# Nanobody edits against an NADH:ubiquinone oxidoreductase 30kDa subunit domain-containing protein

Target, from Euryarchaeota (possibly one domain of the protein): MTNASPLAAEDVMKAMEGLGSVDRARTNRLRVIVSPERVREAILRAQGSLGCDHVIQIGIVDNGRVFELHYHLTGPHRTVVTIKTELPRDDARIASSHDLLPPAGIYERQIHDLFGIVFEGHPNLQRLILTEDWPEDEYPLRKDWTMRPDRRYGGSTPEGT

Starting nanobody: QVQLQESGGGLVQPGGSLRLSCAASGRTFSILNASWFRQAPGKEREFVAVALVDLGRTFYADSVQGRFTVSRDDAKNTVYLQMNSLKPEDTAVYYCAILRFESPTSAELYWGQGTQVTVSS

In silico complex, binder last:
């Protein structure tokens, strides 16, 4: 006997009332669209009301105008609840969720390295993926990034010291 | 503050039944989101069951589906785990956990101290 029916859109709409809009992408995937300042609230409601106890991934899409942030959560119901928000590319910052979803802190460091999004309140937003000598103002997964021929990009150069 | 006390564990033969209780006390009267986890020696803690208070829905790990039932008694502020058709693989310390919201942007997770269930022939 199984009771593992996916969450209904109505369940998610009830849990997210007043925060944003909900749509269904697939049978087991629901998306909650909120403003950046409501993301932490939405995550907590997903945890408490919907039983989402695990973050699968924080996905970033650079569409040339904004960064889309996708917090993919799931739980025993096996429904993926995605909390989606958008940030301006020029001043991309959002409150950290490291304390709500402990694996999120590592994902936030990776995203900061690769896209330059600032996670406010993160206790250790230091390089994780890129080497220490990678240029500070270059984020290799931004849509408009190009390698500059006069710069060194990661990796080791044998030191003649 | 929420204080949790599990009870109802013990030694039982394969095929037997036990009913675990988790009594919640403290500032929050109602149980919001109540879960059961278990940990066998040398293994990681694993999910067993959850009752979602707001939705009135329950979910179970595949390994216990159809054998275990989570329920609530709001008058006693208590969550139960009825365990039927017990197997030696169910031997573990069972923990209840309750999530309580402190504000719209903060929450606290409370754990009980655990109760031992041993299924042995």
């Amino acid at each position: 006997m199984t009771n593992a029916s996916p969450l209904a859109a109505e369940d998610v709409m009830k849990a997210m009332e007043g925060l944003g809009s909900v749509d269904r992408a697939r049978t087991n995937r629901l998306r909650v669209i909120v403003s950046p300042e409501r993301v932490r609230e939405a995550i907590l409601r997903a945890q408490g009301s919907l039983g989402c106890d695990h973050v699968i991934q924080i996905g970033i899409v650079d569409n040339g105008r904004v960064f889309e942030l996708h917090y993919h959560l799931t739980g025993p119901h096996r429904t993926v609840v995605t909390i989606k928000t958008e940030l301006p590319r020029d001043d991309a910052r959002i409150a950290s969720s490291h304390d709500l979803l402990p694996p999120a802190g590592i994902y936030e460091r990776q995203i900061h390295d690769l896209f330059g999004i600032v996670f406010e309140g993160h206790p250790n937003l230091q390089r994780l993926i890129l080497t220490e000598d990678w240029p500070e103002d270059e984020y290799p997964l931004r849509k408009d990034w190009t390698m500059r021929p006069d710069r060194r990009y990661g990796g080791s150069t044998p030191e003649g010291t | 503050q929420v204080q949790l006390q599990e009870s109802g564990g013990g030694l039982v033969q394969p095929g037997g039944s036990l009913r675990l209780s988790c009594a919640a006390s403290g500032r929050t009267f109602s149980i919001l989101n109540a879960s059961w986890f278990r940990q066998a020696p040398g293994k990681e803690r694993e999910f067993v069951a959850v009752a979602l208070v707001d939705l009135g829905r329950t979910f179970y790990a595949d390994s216990v589906q159809g054998r275990f039932t989570v329920s609530r008694d709001d008058a006693k502020n208590t969550v139960y785990l009825q365990m039927n058709s017990l197997k030696p693989e169910d031997t573990a310390v069972y923990y209840c956990a309750i999530l309580r919201f402190e504000s719209p942007t903060s929450a606290e997770l409370y754990w009980g101290q655990g109760t031992q269930v041993t299924v042995s022939s």

The site combines helical target residues, including D11, K14 and much of R40 to L50, with loops at the N-terminus and around P76. In the starting design, the nanobody's CDR1 meets target Q47 and G48, CDR2 reaches from the N-terminal region to target L50 and H77, and CDR3 lies along target R40 to Q47.

Every structure and binding effect described here is predicted by computation, not measured. Numbering is sequential along each chain, and residues belong to the nanobody unless labelled as the target's. Each mutant is built from and compared with the reference, the best design so far.

## A34->M

Judged against the reference, the A34->M mutant's predicted hold on the target is about the same. Neither side chain makes a steady target contact from this CDR1 position, which may explain the tolerance. Elsewhere, F59 loses its packing against target P76. The reference keeps alanine.

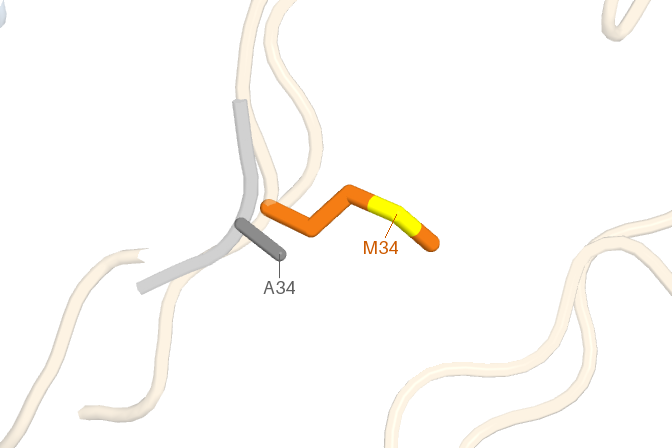
A34->M, with the old side chain gray and the new one orange; target residues, blue in these close-ups, are too distant to appear. Each close-up shows one of several predicted models, with close polar atoms joined by dashes; the text follows the consensus of the predictions, so the two can differ.

## L52->M

L52->M is predicted to be strongly affinity-reducing. In CDR2, L52 rests against target L50 and G51, whereas the mutant cannot be placed on the target with confidence. Methionine is also hydrophobic but is longer and more flexible, so leucine's branched shape may be what suits this spot.

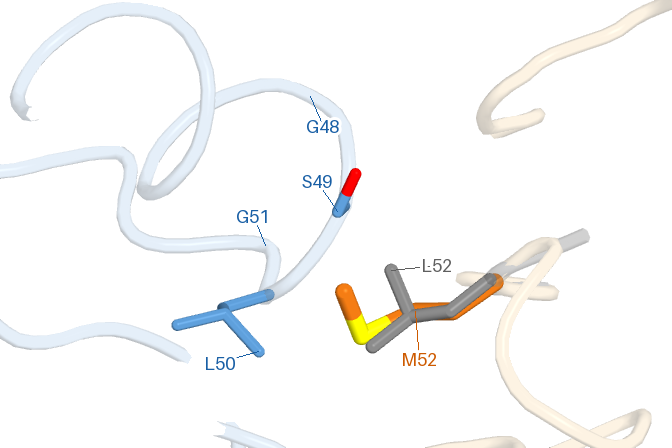
L52->M overlaid on the reference pose, beside target G48, S49, L50 and G51.

## L55->N

Once L55->N is in the sequence, affinity is expected to be far lower. L55, in CDR2, lies against target D11, and no reliable pose emerges with asparagine. Although its neighbour is charged, this position seems to need nonpolar bulk that a small amide cannot supply.

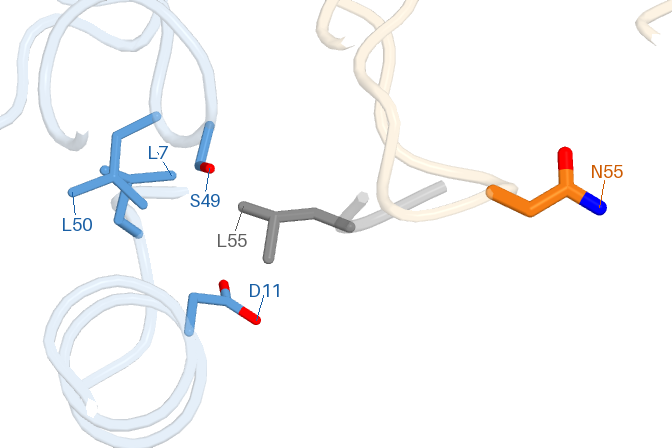
L55->N overlaid on the reference pose, near target L7, D11, S49 and L50.

## T105->G

The T105->G mutant's computed affinity appears far lower than the reference's. T105, in CDR3, hydrogen-bonds to target R40 through its backbone, and the mutant's placement is uncertain. Glycine retains those backbone atoms, but its flexibility may keep the loop from presenting them.

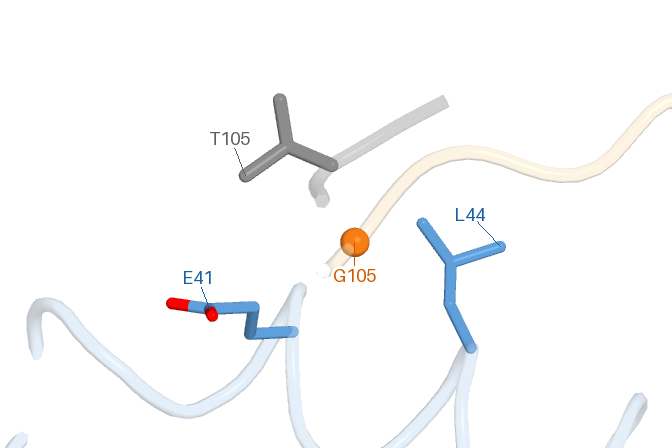
T105->G overlaid on the reference pose, near target E41 and L44.

## L55->A, F59->V and A107->T

With L55->A, F59->V and A107->T, the modelled hold is far looser than the reference's. Two CDR2 side chains shrink: L55, which meets target D11, and F59, which covers target P76 and H77. A107, in CDR3, only grazes target L44. The mutant has no dependable pose. Lost packing is a plausible cause, but the edits cannot be separated.

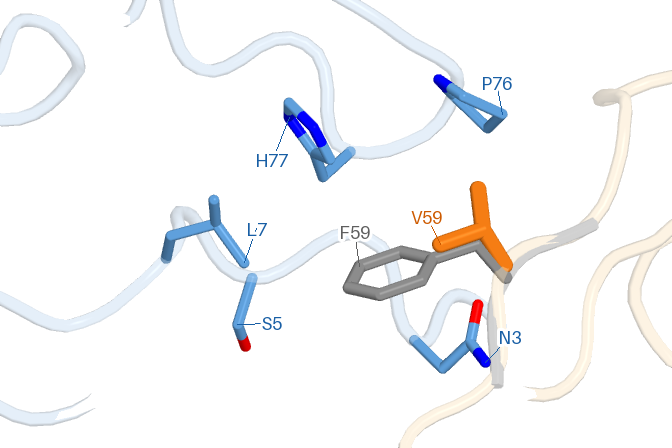
F59->V overlaid on the reference pose, near target L7, P76 and H77.

## L52->A, F101->I and S106->T

The combination of L52->A, F101->I and S106->T is computed to be strongly affinity-reducing. It trims L52 beside target L50 and G51, removes the CDR3 ring resting on target L44, and enlarges S106 at the edge of that same leucine. No clear binding mode remains, perhaps because two hydrophobic contacts change at once.

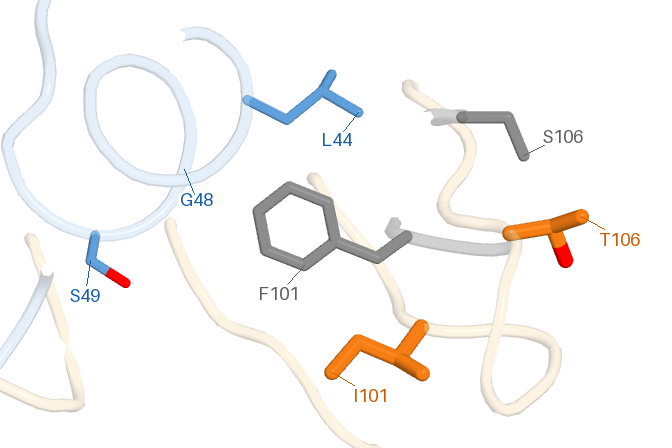
F101->I and S106->T overlaid on the reference pose, near target L44, G48 and S49.

## F59->L

With F59->L in place, predicted affinity falls steeply. The phenylalanine lies against target P76 and H77, while the leucine mutant finds no convincing pose. Flat aromatic rings pack well against proline and histidine, and hydrophobicity alone appears to be a poor substitute.

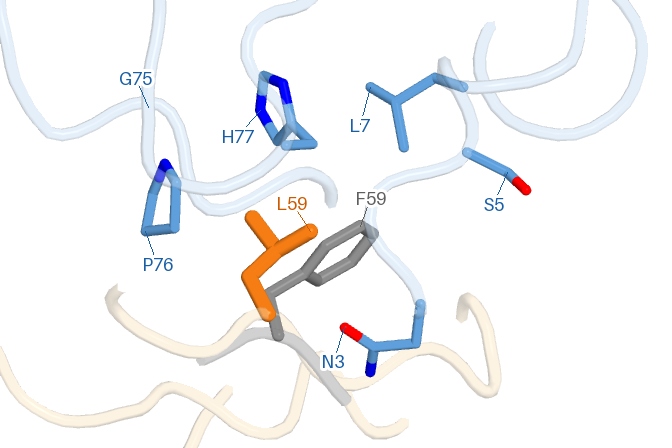
F59->L overlaid on the reference pose, near target L7, P76 and H77.

## N33->H, L52->S and S106->F

The mutant carrying N33->H, L52->S and S106->F seems, in the prediction, to bind far more weakly. N33, in CDR1, hydrogen-bonds to the backbone of target Q47 and G48, a geometry histidine may not reproduce. Serine removes nonpolar bulk beside target L50, and phenylalanine adds a ring near target L44. The pose is unresolved, and any of the three could be responsible.

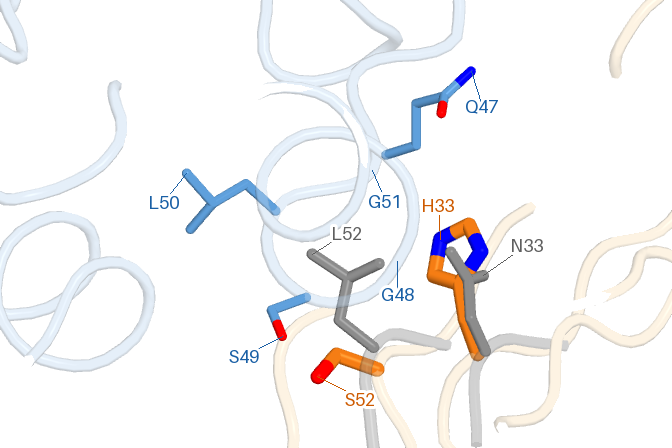
N33->H and L52->S overlaid on the reference pose, along target Q47 to G51.

## L55->W

Against the reference, the L55->W mutant's predicted hold is looser. Leucine's contact with target D11 gives way to an uncertain pose. The loss is milder than with asparagine, suggesting that nonpolar character helps but an indole ring fits poorly.

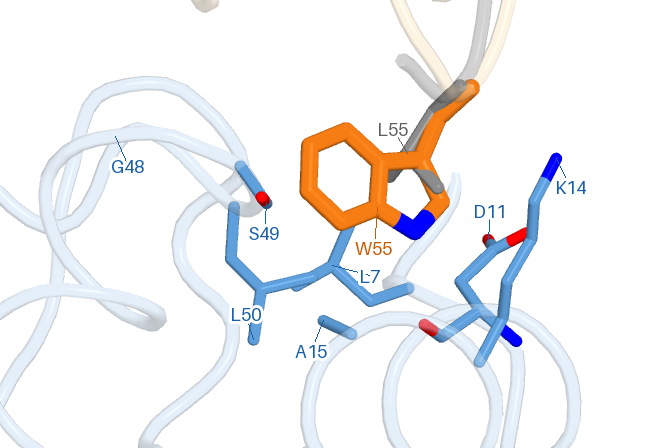
L55->W overlaid on the reference pose, among target L7, D11, K14 and L50.

## R57->S

The prediction marks R57->S as strongly affinity-reducing. R57, in CDR2, forms a salt bridge with target D11 and hydrogen-bonds to the backbone of target S5 and P6. Serine has neither the charge nor the reach, which probably explains why the mutant lacks a well-defined pose.

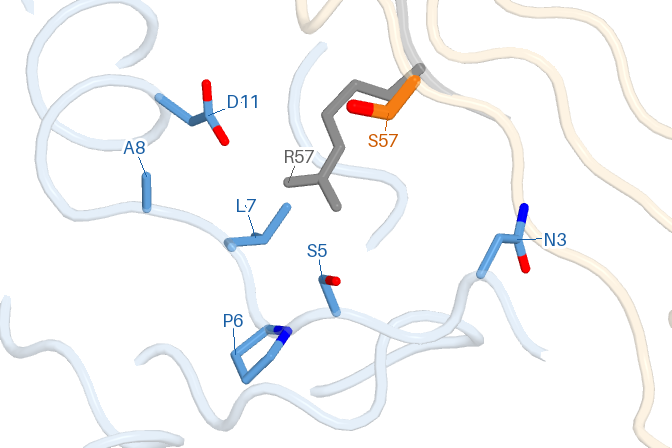
R57->S overlaid on the reference pose, near target S5, P6 and D11.

## P104->L

Once P104->L is introduced, expected affinity is essentially unchanged. P104, in CDR3, packs against target E41, whereas leucine only brushes target E41 and L44. F59 also picks up target A4. Proline's rigidity seems dispensable, but leucine offers no clear advantage, and the reference stays.

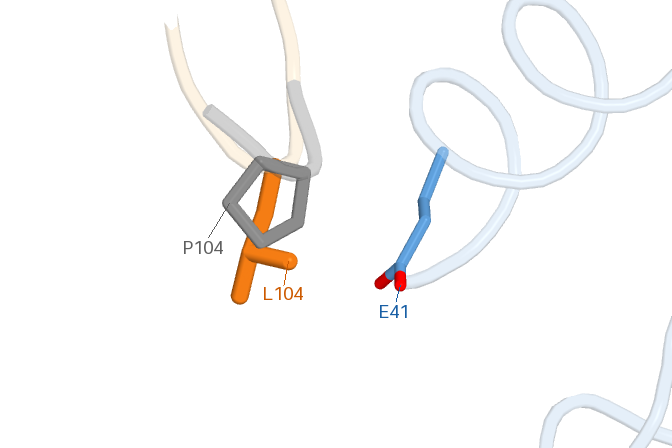
P104->L beside target E41.

## D54->L, F101->Y and S106->D

With D54->L, F101->Y and S106->D, computed affinity appears far higher than the reference's. In CDR2, D54 hydrogen-bonds to target S49 and, through its backbone, to target K14. Leucine replaces those bonds with packing against target K14, A15 and S49. Y101 keeps the contact with target L44. Where S106 merely skims that leucine, D106 forms a salt bridge with target R40, though it also approaches the like-charged target D99. L55 gains target K14, and L52 loses target G51.

The new packing and the salt bridge are both plausible contributors, but neither is tested alone. This mutant becomes the reference.

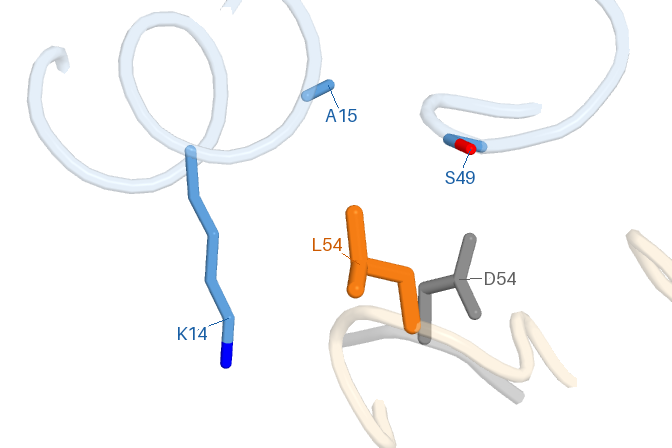
D54->L beside target K14, A15 and S49.

## L32->Q, F59->H and Y101->D

Compared with the new reference, L32->Q, F59->H and Y101->D give a far looser predicted hold. All three make a packing residue more polar: L32 in CDR1 against target G48, F59 against target L7, P76 and H77, and Y101 against target L44. The mutant has no trustworthy pose, and the share of each edit is unknown.

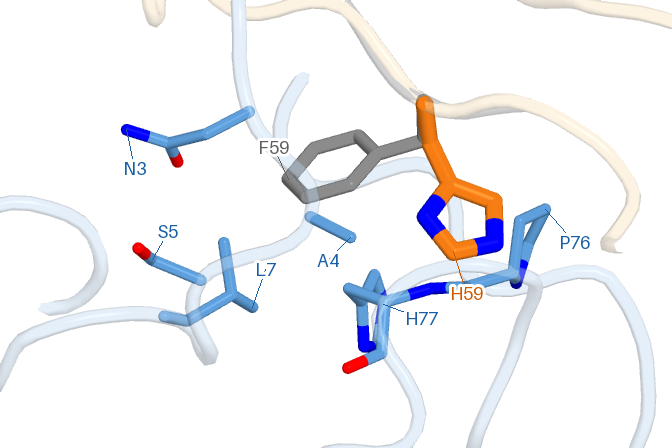
F59->H overlaid on the reference pose, near target L7, P76 and H77.

## Y101->R

Y101->R is predicted to be affinity-enhancing. Tyrosine's packing against target L44 disappears, and arginine sits near target R45, a like charge, so its own contacts do not explain the gain. However, P104 now packs against target E41 and T105 against target R40, hinting that CDR3 settles more favorably. R101 is carried into the reference.

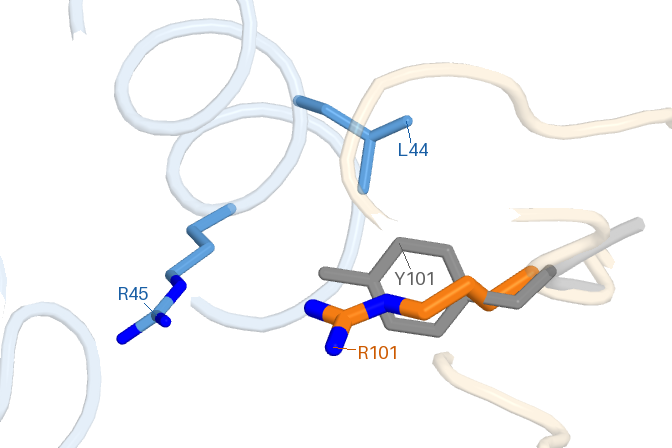
Y101->R beside target L44 and R45.

## F59->H

Once F59->H alone is in the sequence, affinity is expected to be far lower. In this reference F59 contacts target L7 and H77, and histidine leaves the pose in doubt. Taken with the leucine mutant, this suggests that the position needs a ring that is both large and nonpolar.

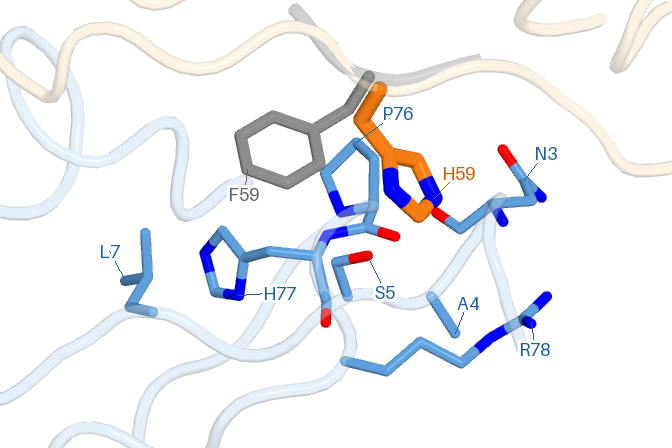
F59->H overlaid on the reference pose, near target L7, P76, H77 and R78.

## L54->I, S103->I and T105->Q

The mutant with L54->I, S103->I and T105->Q appears to have far lower modelled affinity. Isoleucine shifts the branch point of the side chain facing target K14, A15 and S49. In CDR3, S103 scarcely reaches target L44, while T105 bonds to target R40 and packs against target R40 and E41. Enlarging both could crowd the loop, but without a reliable pose no single edit can be blamed.

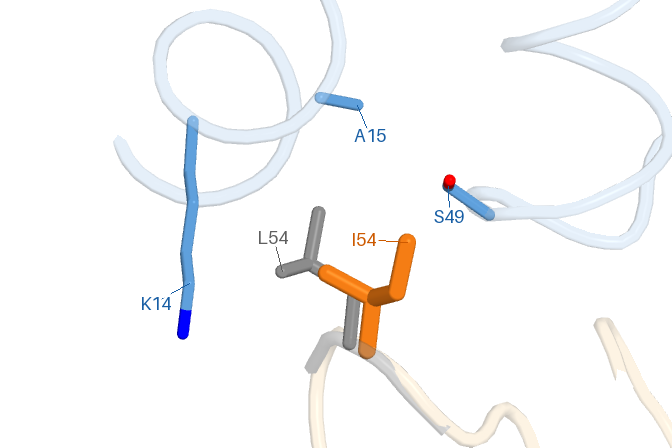
L54->I beside target K14, A15 and S49.

## L55->I

Judged against the reference, the L55->I mutant's computed hold is neither clearly firmer nor looser. Leucine meets target D11 and K14, whereas isoleucine meets target D11 and L50, and L54 gains a backbone hydrogen bond to target K14. Unlike asparagine or tryptophan, isoleucine preserves both size and nonpolar character, which likely explains the tolerance. The reference keeps leucine.

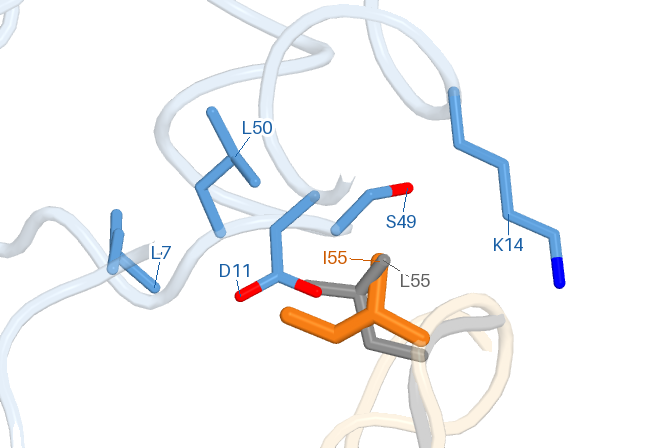
L55->I among target L7, D11, K14 and L50.

## L54->D, T105->D and D106->S

Together, L54->D, T105->D and D106->S are predicted to be strongly affinity-reducing. Two edits restore starting residues, giving up the leucine against target K14, A15 and S49 and the aspartate paired with target R40. The third puts a negative charge where T105 touches the acidic target E41. All three could hurt, and the mutant's pose is too uncertain to distinguish them.

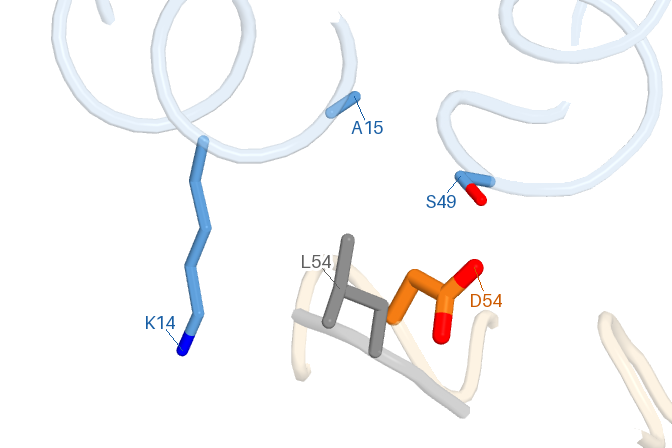
L54->D overlaid on the reference pose, beside target K14, A15 and S49.

## The best design and what the target favors

The best design carries D54->L, F101->R and S106->D. Its interface is confidently modelled, and its predicted binding is far stronger than the starting nanobody's.

Final sequence: QVQLQESGGGLVQPGGSLRLSCAASGRTFSILNASWFRQAPGKEREFVAVALVLLGRTFYADSVQGRFTVSRDDAKNTVYLQMNSLKPEDTAVYYCAILRRESPTDAELYWGQGTQVTVSS

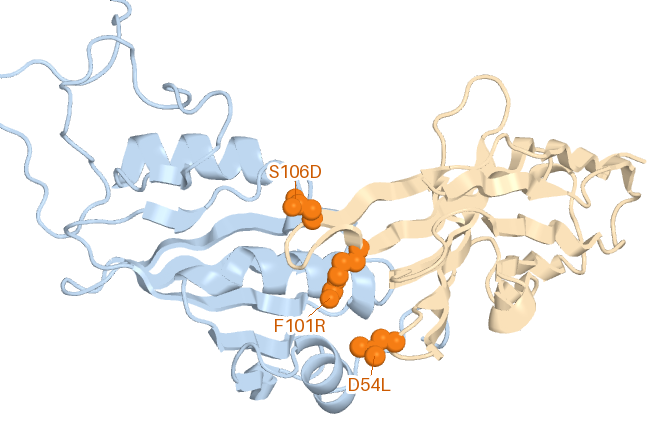
The final complex, with the target pale blue, the nanobody pale orange and side chains that differ from the start as orange spheres.

The predictions favor a closely fitted, largely nonpolar CDR2: leucine at 52 against target L50, leucine or isoleucine at 55 beside target D11, and phenylalanine at 59 against target L7 and H77. R57 supplies the long, positive side chain that pairs with target D11. In CDR3, they favor threonine at 105 against target R40 and E41, and arginine over tyrosine at 101, for reasons that remain unclear.

Leucine at 54, facing target K14 and A15, and aspartate at 106, paired with target R40, are supported only as part of a combined change. The model also retains N33's bonds to the backbone of target Q47 and G48 and the framework salt bridge from D62 to target R78, though neither is tested alone.

Positions 34 and 104 each tolerate the one substitution tried. The predictions weigh against methionine at 52, asparagine or tryptophan at 55, serine at 57, leucine or histidine at 59, and glycine at 105.